# Side-chain swaps in a minibinder against an HxlR family regulator

The site on this HxlR family transcriptional regulator from Cyanobacteriota poses a problem of mixed chemistry. Its helices and loops place aliphatic and aromatic side chains beside histidine, lysine and exposed backbone, so a binder has to cover nonpolar surface while accommodating polar groups.

Target sequence: MPMPHPSNGTKLDCPVHLVLSYIGSKWAILILQELFQGSRRTNEFLSALPGISTKTLTARLRELESYGLVKRTVFPEVPPRVEYSLTAKGREVQPIMAALNQVGQHWLTHSPGDSRSDAPGKRPTTLYGPRSRS

Starting binder, 71 residues: DHNLLKMIRQNRVMIPIFKFMLAILRAQLAMMKAKGASKKSIKKVEKLIRRIKKDIKNMKKELKELEKEAQ

Predicted structure:
């Protein structure tokens, strides 16, 4: 029996493009990485993400909420406690984030400014090159 | 300081990630054109590609400024 589950008026034309538009912000990537660890309050984001302002953080969280990736939960305490967490849709982005992290880590081991500053006296003990002698 | 170095590292990591996303979007665009996707859908992807390219350029500029400040 087929499930009439897709949203009636929200069909996506290009799902790869849509996903990449969600994470096409440095702060969106970093916020999502935090949320894969668990729910977070605003102050926890501010501590984990140096360089972000409260204004920028709030704006990015609202964007992610509007995309349906993040939900904001208000607990009825005094004062109210606000937490952000991933939705089921937000967790579906995790394989893409994992792939991006792998590429980024690989590039860090070959791109950082310290990759070429080997010691000048570094010599292989075994060398042959069929024809690289002069 | 520590926060400056962390910001430098964040930008150094993000630039290759955004370059990888750009490669994915270019592949997506090529597939959409081959499958005869609508001009409207193609323009949306092209607009995102331009935005990602601009963001890479801005991150490279910011990284250069941060590295100068760290010296």
């Amino acid at each position: 029996m087929p499930m009439p589950h897709p949203s009636n008026g929200t069909k996506l034309d290009c799902p790869v493009h849509l996903v990449l538009s969600y994470i096409g912000s440095k702060w969106a990537i970093l916020i999502l990485q935090e949320l894969f660890q668990g729910s977070r309050r605003t102050n926890e984001f501010l501590s984990a993400l140096p360089g972000i302002s409260t204004k920028t953080l709030t704006a990015r969280l609202r964007e992610l909420e509007s995309y349906g990736l993040v939900k904001r939960t208000v607990f009825p305490e005094v004062p109210p406690r606000v937490e952000y967490s991933l939705t089921a849709k937000g967790r579906e982005v995790q394989p893409i984030m994992a792939a991006l992290n792998q590429v980024g880590q690989h590039w860090l081991t070959h791109s950082p400014g310290d990759s070429r500053s080997d010691a000048p006296g570094k010599r292989p003990t075994t060398l042959y090159g069929p024809r690289s002698r002069s | 300081d520590h926060n400056l170095l962390k910001m430098i590292r964040q930008n150094r990591v993000m630039i290759p990630i955004f370059k990888f996303m750009l490669a994915i979007l270019r592949a997506q665009l090529a597939m959409m054109k081959a499958k005869g996707a609508s001009k409207k859908s193609i323009k949306k992807v092209e607009k995102l590609i331009r935005r990602i390219k601009k963001d890479i350029k801005n991150m490279k500029k910011e990284l250069k400024e941060l590295e100068k400040e760290a010296q």

All structures, and the direction of every change in binding, come from computation and have not been checked by experiment.

Initially, binder helix 1 runs from target Pro50 past Ile29 and Leu30 to Leu100, Trp107 and Leu20, while helix 2 covers target His17, Ser21 and Gly24. Each step applies script-chosen swaps to the incumbent, the best design so far, and is compared with it. Swaps always refer to binder positions.

(1) F20I is computed to be neutral and is not kept. Binder Phe20, in helix 1, has no steady target partner, whereas isoleucine rests against target Val103 and Trp107. The added contact brings no evident advantage.

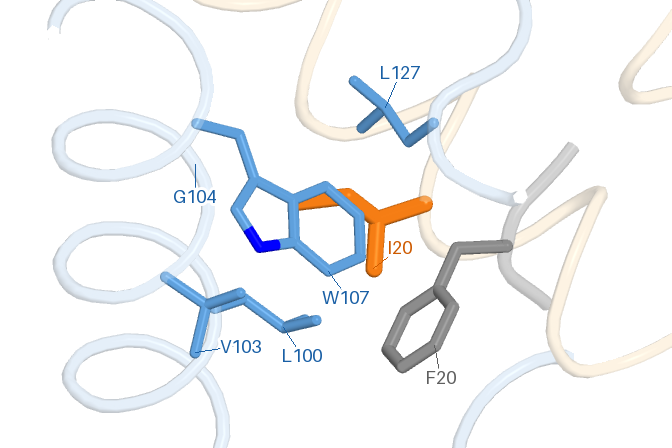
F20I, with the old side chain gray, the new one orange, and target residues, including Val103 and Trp107, blue. In every panel, a dashed line is a polar contact in that particular model; the text counts only contacts that most of the models share.

(2) K44A is expected to enhance affinity and enters the incumbent. In helix 2, lysine and alanine alike only graze target His17. Elsewhere, binder Phe20 gains target Trp107 and binder Val13 loses target Leu108. The contacts do not clearly explain the benefit, though alanine's preference for helices may contribute.

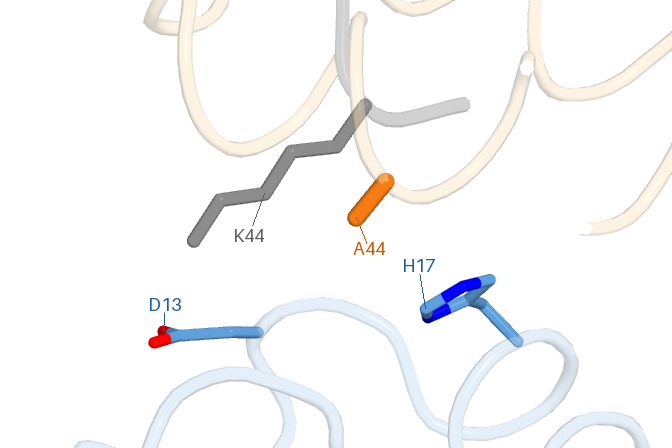
K44A beside target Asp13 and His17.

(3) I17Y+M21V+M32V is computed to be unfavorable and is discarded. In the incumbent, Ile17 meets target Leu100 and Gly104, Met21 meets target Leu20 and Gly24, and Met32 has no steady partner. The variant cannot be placed reliably. A bulkier residue at 17 and a shorter one at 21 could spoil the nonpolar fit, but neither effect is isolated.

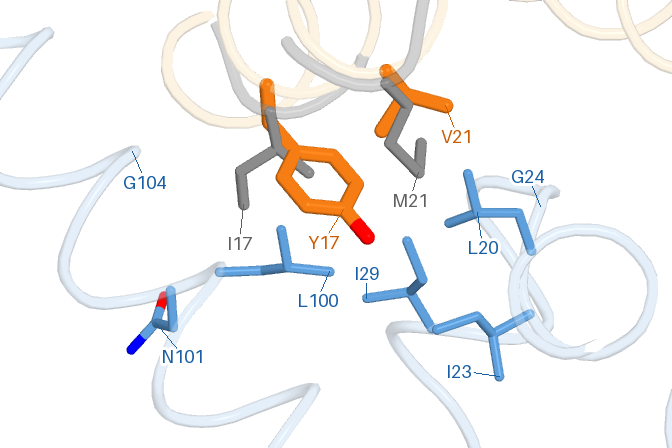
I17Y and M21V among target Leu20, Gly24, Leu100 and Gly104.

(4) N3D is expected to leave affinity about the same, and the incumbent stands. Both side chains lie against target Pro50 from the start of helix 1, suggesting that this contact tolerates a negative charge.

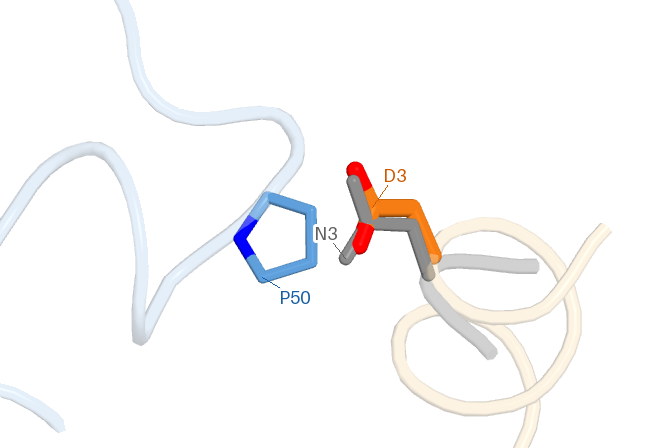
N3D next to target Pro50.

(5) M7Q+V45A+R51P is expected to give a much weaker binder and is rejected. Beforehand, binder Met7 covers target Pro50 and Gly51, Val45 touches target His17, and Arg51 hydrogen-bonds to the backbone of target Gly24. No dependable arrangement emerges afterward. Proline cannot donate that bond and may distort helix 2, although the other swaps also give up nonpolar surface.

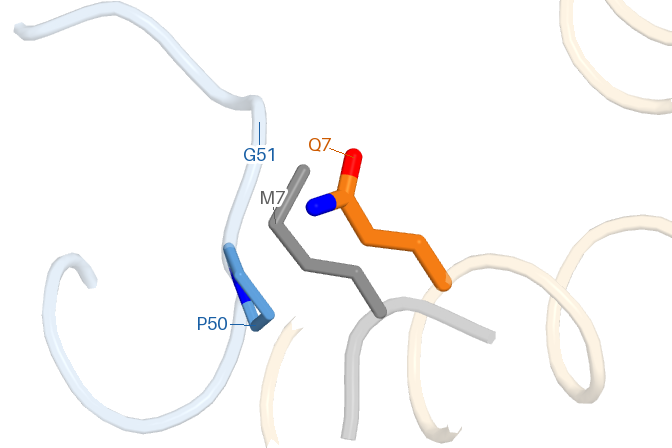
M7Q beside target Pro50 and Gly51.

(6) I17H+F20Y+R51F is computed to be strongly unfavorable and is dropped. The swaps add polar groups where the incumbent faces target Leu100, Gly104 and Trp107, and remove the side chain that bonds to target Gly24. Either change could be costly, but the variant's position is too uncertain to say.

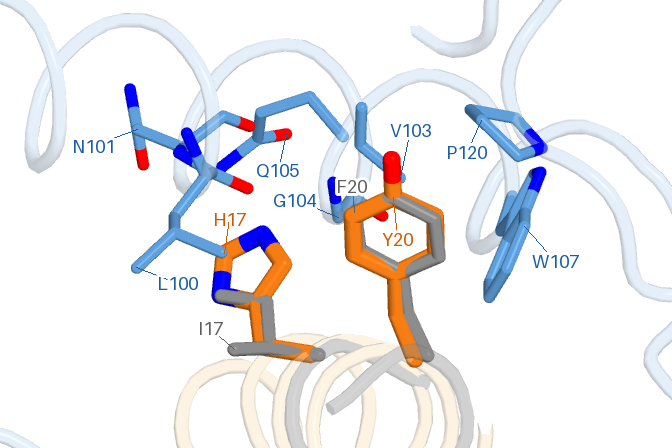
F20Y and I17H, overlaid on the earlier design's pose, near target Leu100, Gly104 and Trp107.

(7) P16T is expected to reduce affinity, so proline stays. Binder Pro16 sits against target Trp107, while the threonine variant finds no well-defined placement. Proline's compact nonpolar ring, or the shape it gives helix 1, may suit this surface.

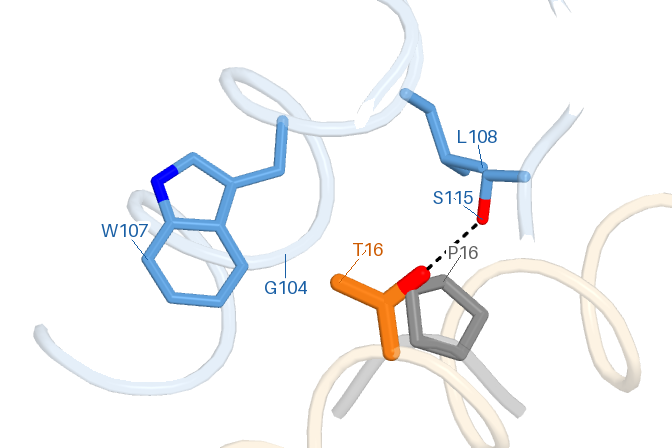
P16T with target Gly104, Trp107 and Leu108.

(8) M7W is computed to be unfavorable and is not adopted. Binder Met7 lies along target Pro50 and Gly51, but the contacts of tryptophan cannot be assigned with confidence. A rigid indole plausibly fits this loop less readily than a flexible chain.

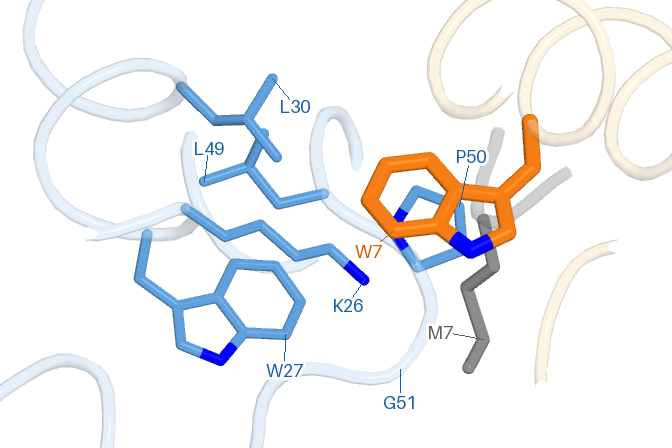
M7W near target Trp27, Leu30, Pro50 and Gly51.

(9) With K6P+M32I, a weaker binder is expected, and the incumbent is retained. Binder Lys6 hydrogen-bonds to the backbone of target Ala48 and leans on target Pro50; proline loses the bond and most of that contact. Position 32 has no steady partner either way. Binder Gln10 gains a hydrogen bond to target Lys26, apparently without compensating. K6P is the likelier cause, though it is not tested alone.

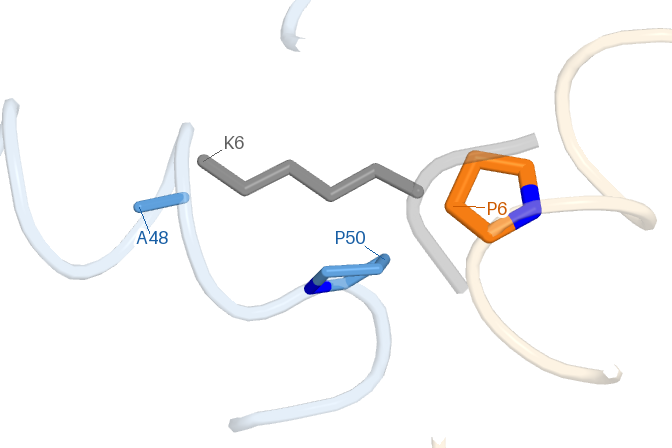
K6P beside target Ala48 and Pro50.

(10) L25M is computed to make little difference and is not carried forward. Methionine preserves this helix 1 position's contact with target Leu20 and also reaches target His17. Either long nonpolar side chain appears adequate.

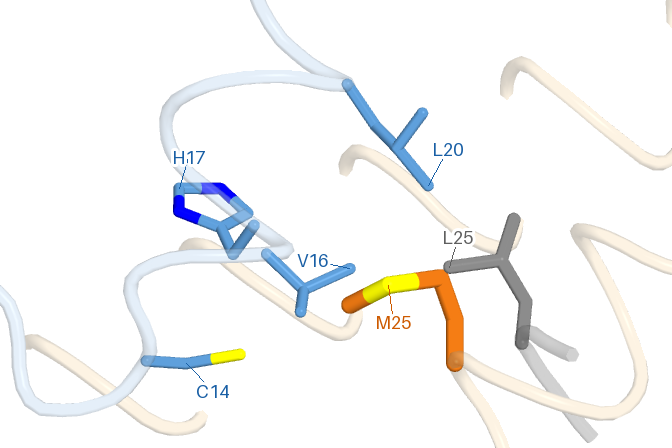
L25M with target Cys14, Val16, His17 and Leu20.

(11) F20V is expected to enhance affinity greatly and joins the incumbent. Valine keeps phenylalanine's contacts with target Leu100 and Trp107 and adds target Val103. Nearby, binder Pro16 gains target Gly104 and binder Ala23 gains target Trp107. The smaller side chain may let helix 1 settle closer. Isoleucine, one carbon larger, is neutral in the earlier background of step 1, so exact size may matter.

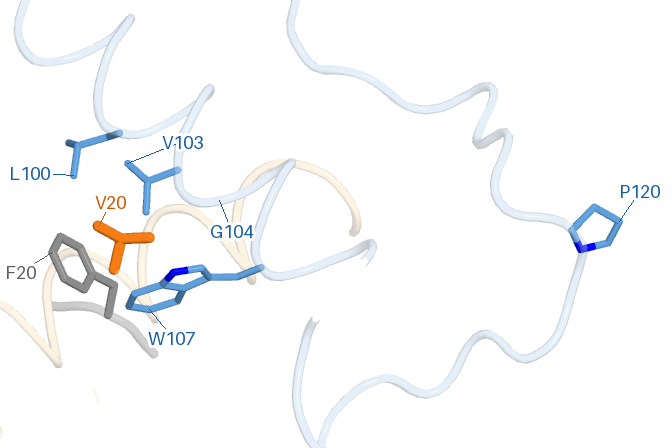
F20V among target Leu100, Val103, Gly104 and Trp107.

(12) L25T is expected to reduce affinity sharply and is rejected. Threonine scarcely reaches target Leu20, leucine's partner. Binder Met21 gains target Ile29, but other helix 1 contacts with target Lys26, Leu30 and Trp107 lapse. Since methionine is tolerated, the position seems to need nonpolar reach that short, polar threonine lacks.

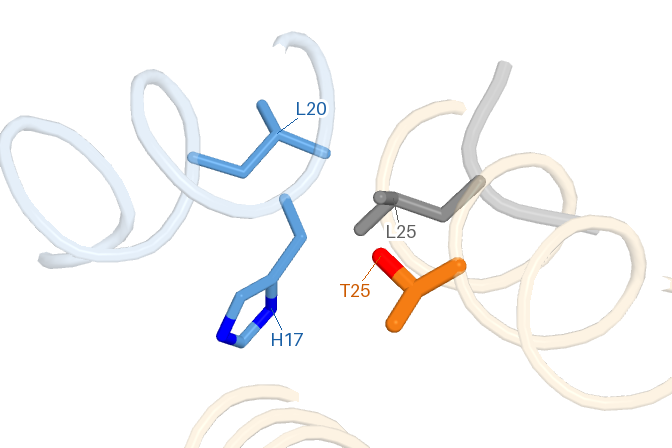
L25T beside target His17 and Leu20.

(13) L48N is computed to be unfavorable, and leucine remains. From helix 2, Leu48 spans target His17, Leu20 and Ser21. Asparagine keeps only His17, to which it hydrogen-bonds. The new bond apparently does not repay the lost nonpolar coverage.

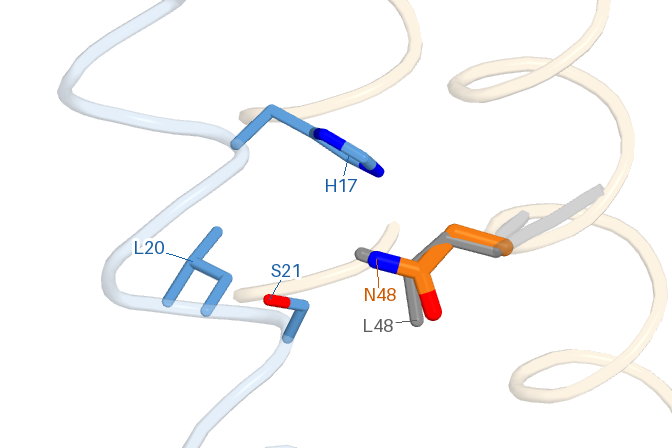
L48N with target His17, Leu20 and Ser21.

(14) M14L+F18H is expected to give a comparable binder and is not kept. Leucine retains methionine's contacts with target Lys26, Ile29 and Leu30. Histidine only skims target Gly24, Ser25, Lys26 and Ile29, which phenylalanine covers. Either that loosening costs little or the swaps offset each other.

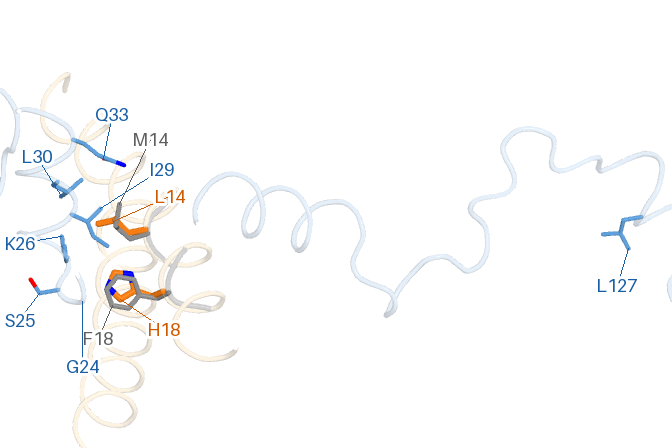
M14L and F18H near target Gly24, Ser25, Lys26, Ile29 and Leu30.

(15) K6Y is computed to be highly unfavorable and is discarded. Tyrosine still meets target Pro50 but loses the hydrogen bond to target Ala48. The binder shifts, gaining contacts at target Trp107 and Leu108 while losing others at target Lys26, Leu100 and Gly104. Together with step 9, this suggests that lysine's bond helps hold helix 1 in register.

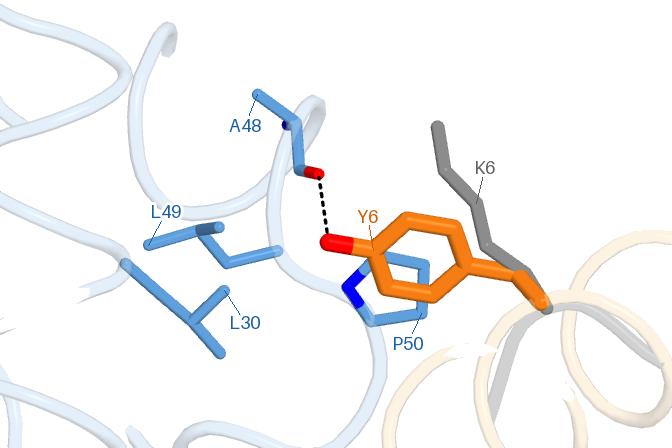
K6Y near target Ala48 and Pro50, with the old binder overlaid on the new pose.

(16) P16G is expected to reduce affinity and is set aside. Binder Pro16 now rests on target Gly104 and Leu108, which glycine hardly contacts. As with threonine, loss of the ring's nonpolar surface or rigidity is a plausible reason.

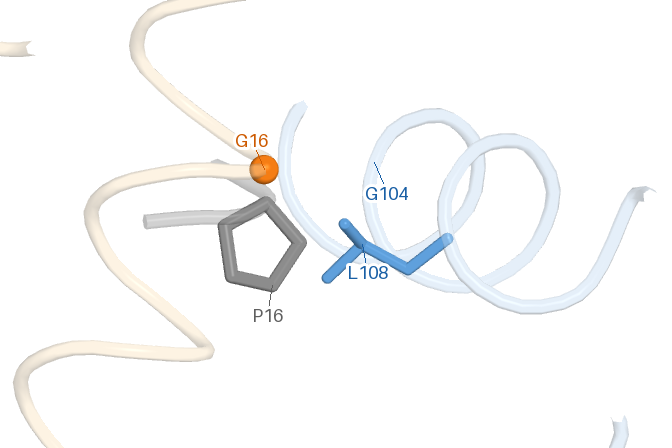
P16G beside target Gly104 and Leu108.

(17) N3D+N11D+V13M is computed to be favorable, and all three swaps are kept. Binder Asp3 stays on target Pro50. Asp11 forms a salt bridge with target Lys26, which asparagine only brushes. Met13 trades valine's contact with target Leu127 for glancing ones with target Leu30, Gln33 and Asn101. With N3D neutral in step 4, the charge pair is an attractive explanation, but its effect cannot be separated from the others.

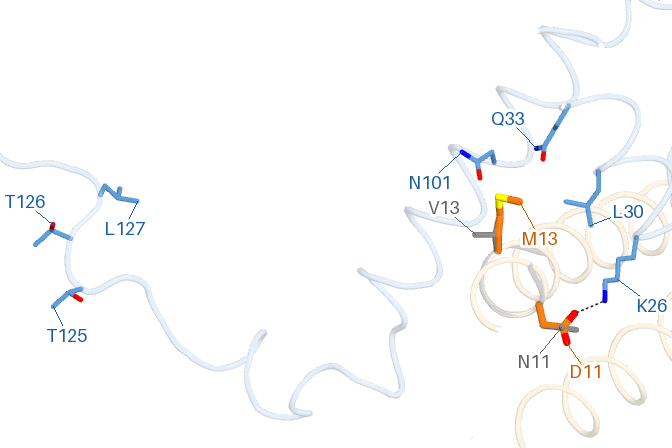
V13M and N11D with target Lys26, Leu30, Gln33, Asn101 and Leu127.

(18) M14L+I17M is expected to give a stronger binder, which becomes the incumbent. Binder Leu14 preserves contact with target Lys26, Ile29 and Leu30. Met17 keeps target Leu100 and Asn101 and extends to target Ile29, perhaps because an unbranched chain can bridge these target helices. Among other adjustments, binder Arg51 gains a hydrogen bond to the backbone of target Ser21, and binder Met7 loses target Gly51. Neither swap is tested alone, so the credit belongs to the pair.

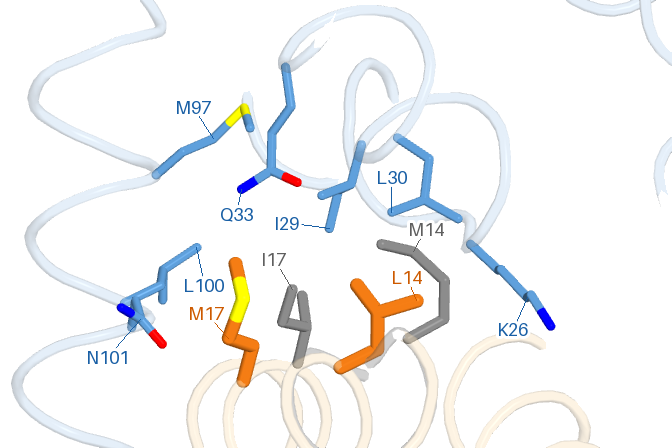
M14L and I17M among target Lys26, Ile29, Leu30, Leu100 and Asn101.

(19) A70N is computed to be neutral and is not retained. At this far end of helix 2, neither residue has a lasting contact with the target.

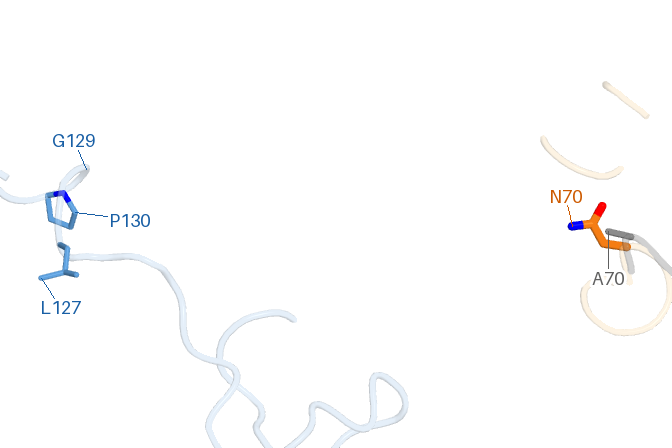
A70N with target Leu127, Gly129 and Pro130.

The best design overall carries N3D+N11D+V13M+M14L+I17M+F20V+K44A. It is expected to be a much stronger binder than the start, and its interface is modelled with confidence.

Final sequence: DHDLLKMIRQDRMLIPMFKVMLAILRAQLAMMKAKGASKKSIKAVEKLIRRIKKDIKNMKKELKELEKEAQ

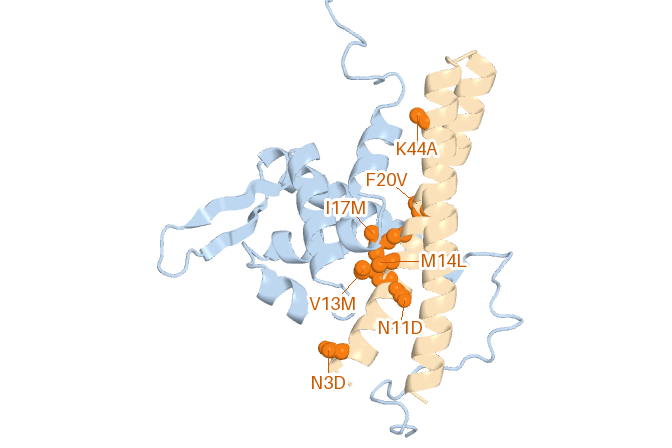
The final complex, with the target pale blue, the binder pale orange and side chains that differ from the start as orange spheres.

The predictions favor a closely fitted nonpolar face on binder helix 1. It has a small valine at 20 against target Leu100, Val103 and Trp107, proline at 16 against target Gly104 and Leu108, and leucine or methionine at 25 against target Leu20. Binder Leu14, Met17, Phe18 and Met21 fill the surface around target Gly24, Ile29 and Leu100. Binder Met7 covers target Pro50, and Leu48 extends the face from helix 2 over target His17 and Leu20.

Around this core, the favored design gives polar groups specific partners. Binder Lys6 bonds to the target backbone at Ala48, binder Arg51 does so at Ser21 and Gly24, and binder Asp11 and Glu62 pair with target Lys26. The predictions disfavor replacing binder Lys6 or Pro16, placing tryptophan at 7, and putting short polar residues at 25 or 48. Polar aromatics at 17 and the loss of Arg51 also appear unpromising, though that evidence comes only from combined swaps.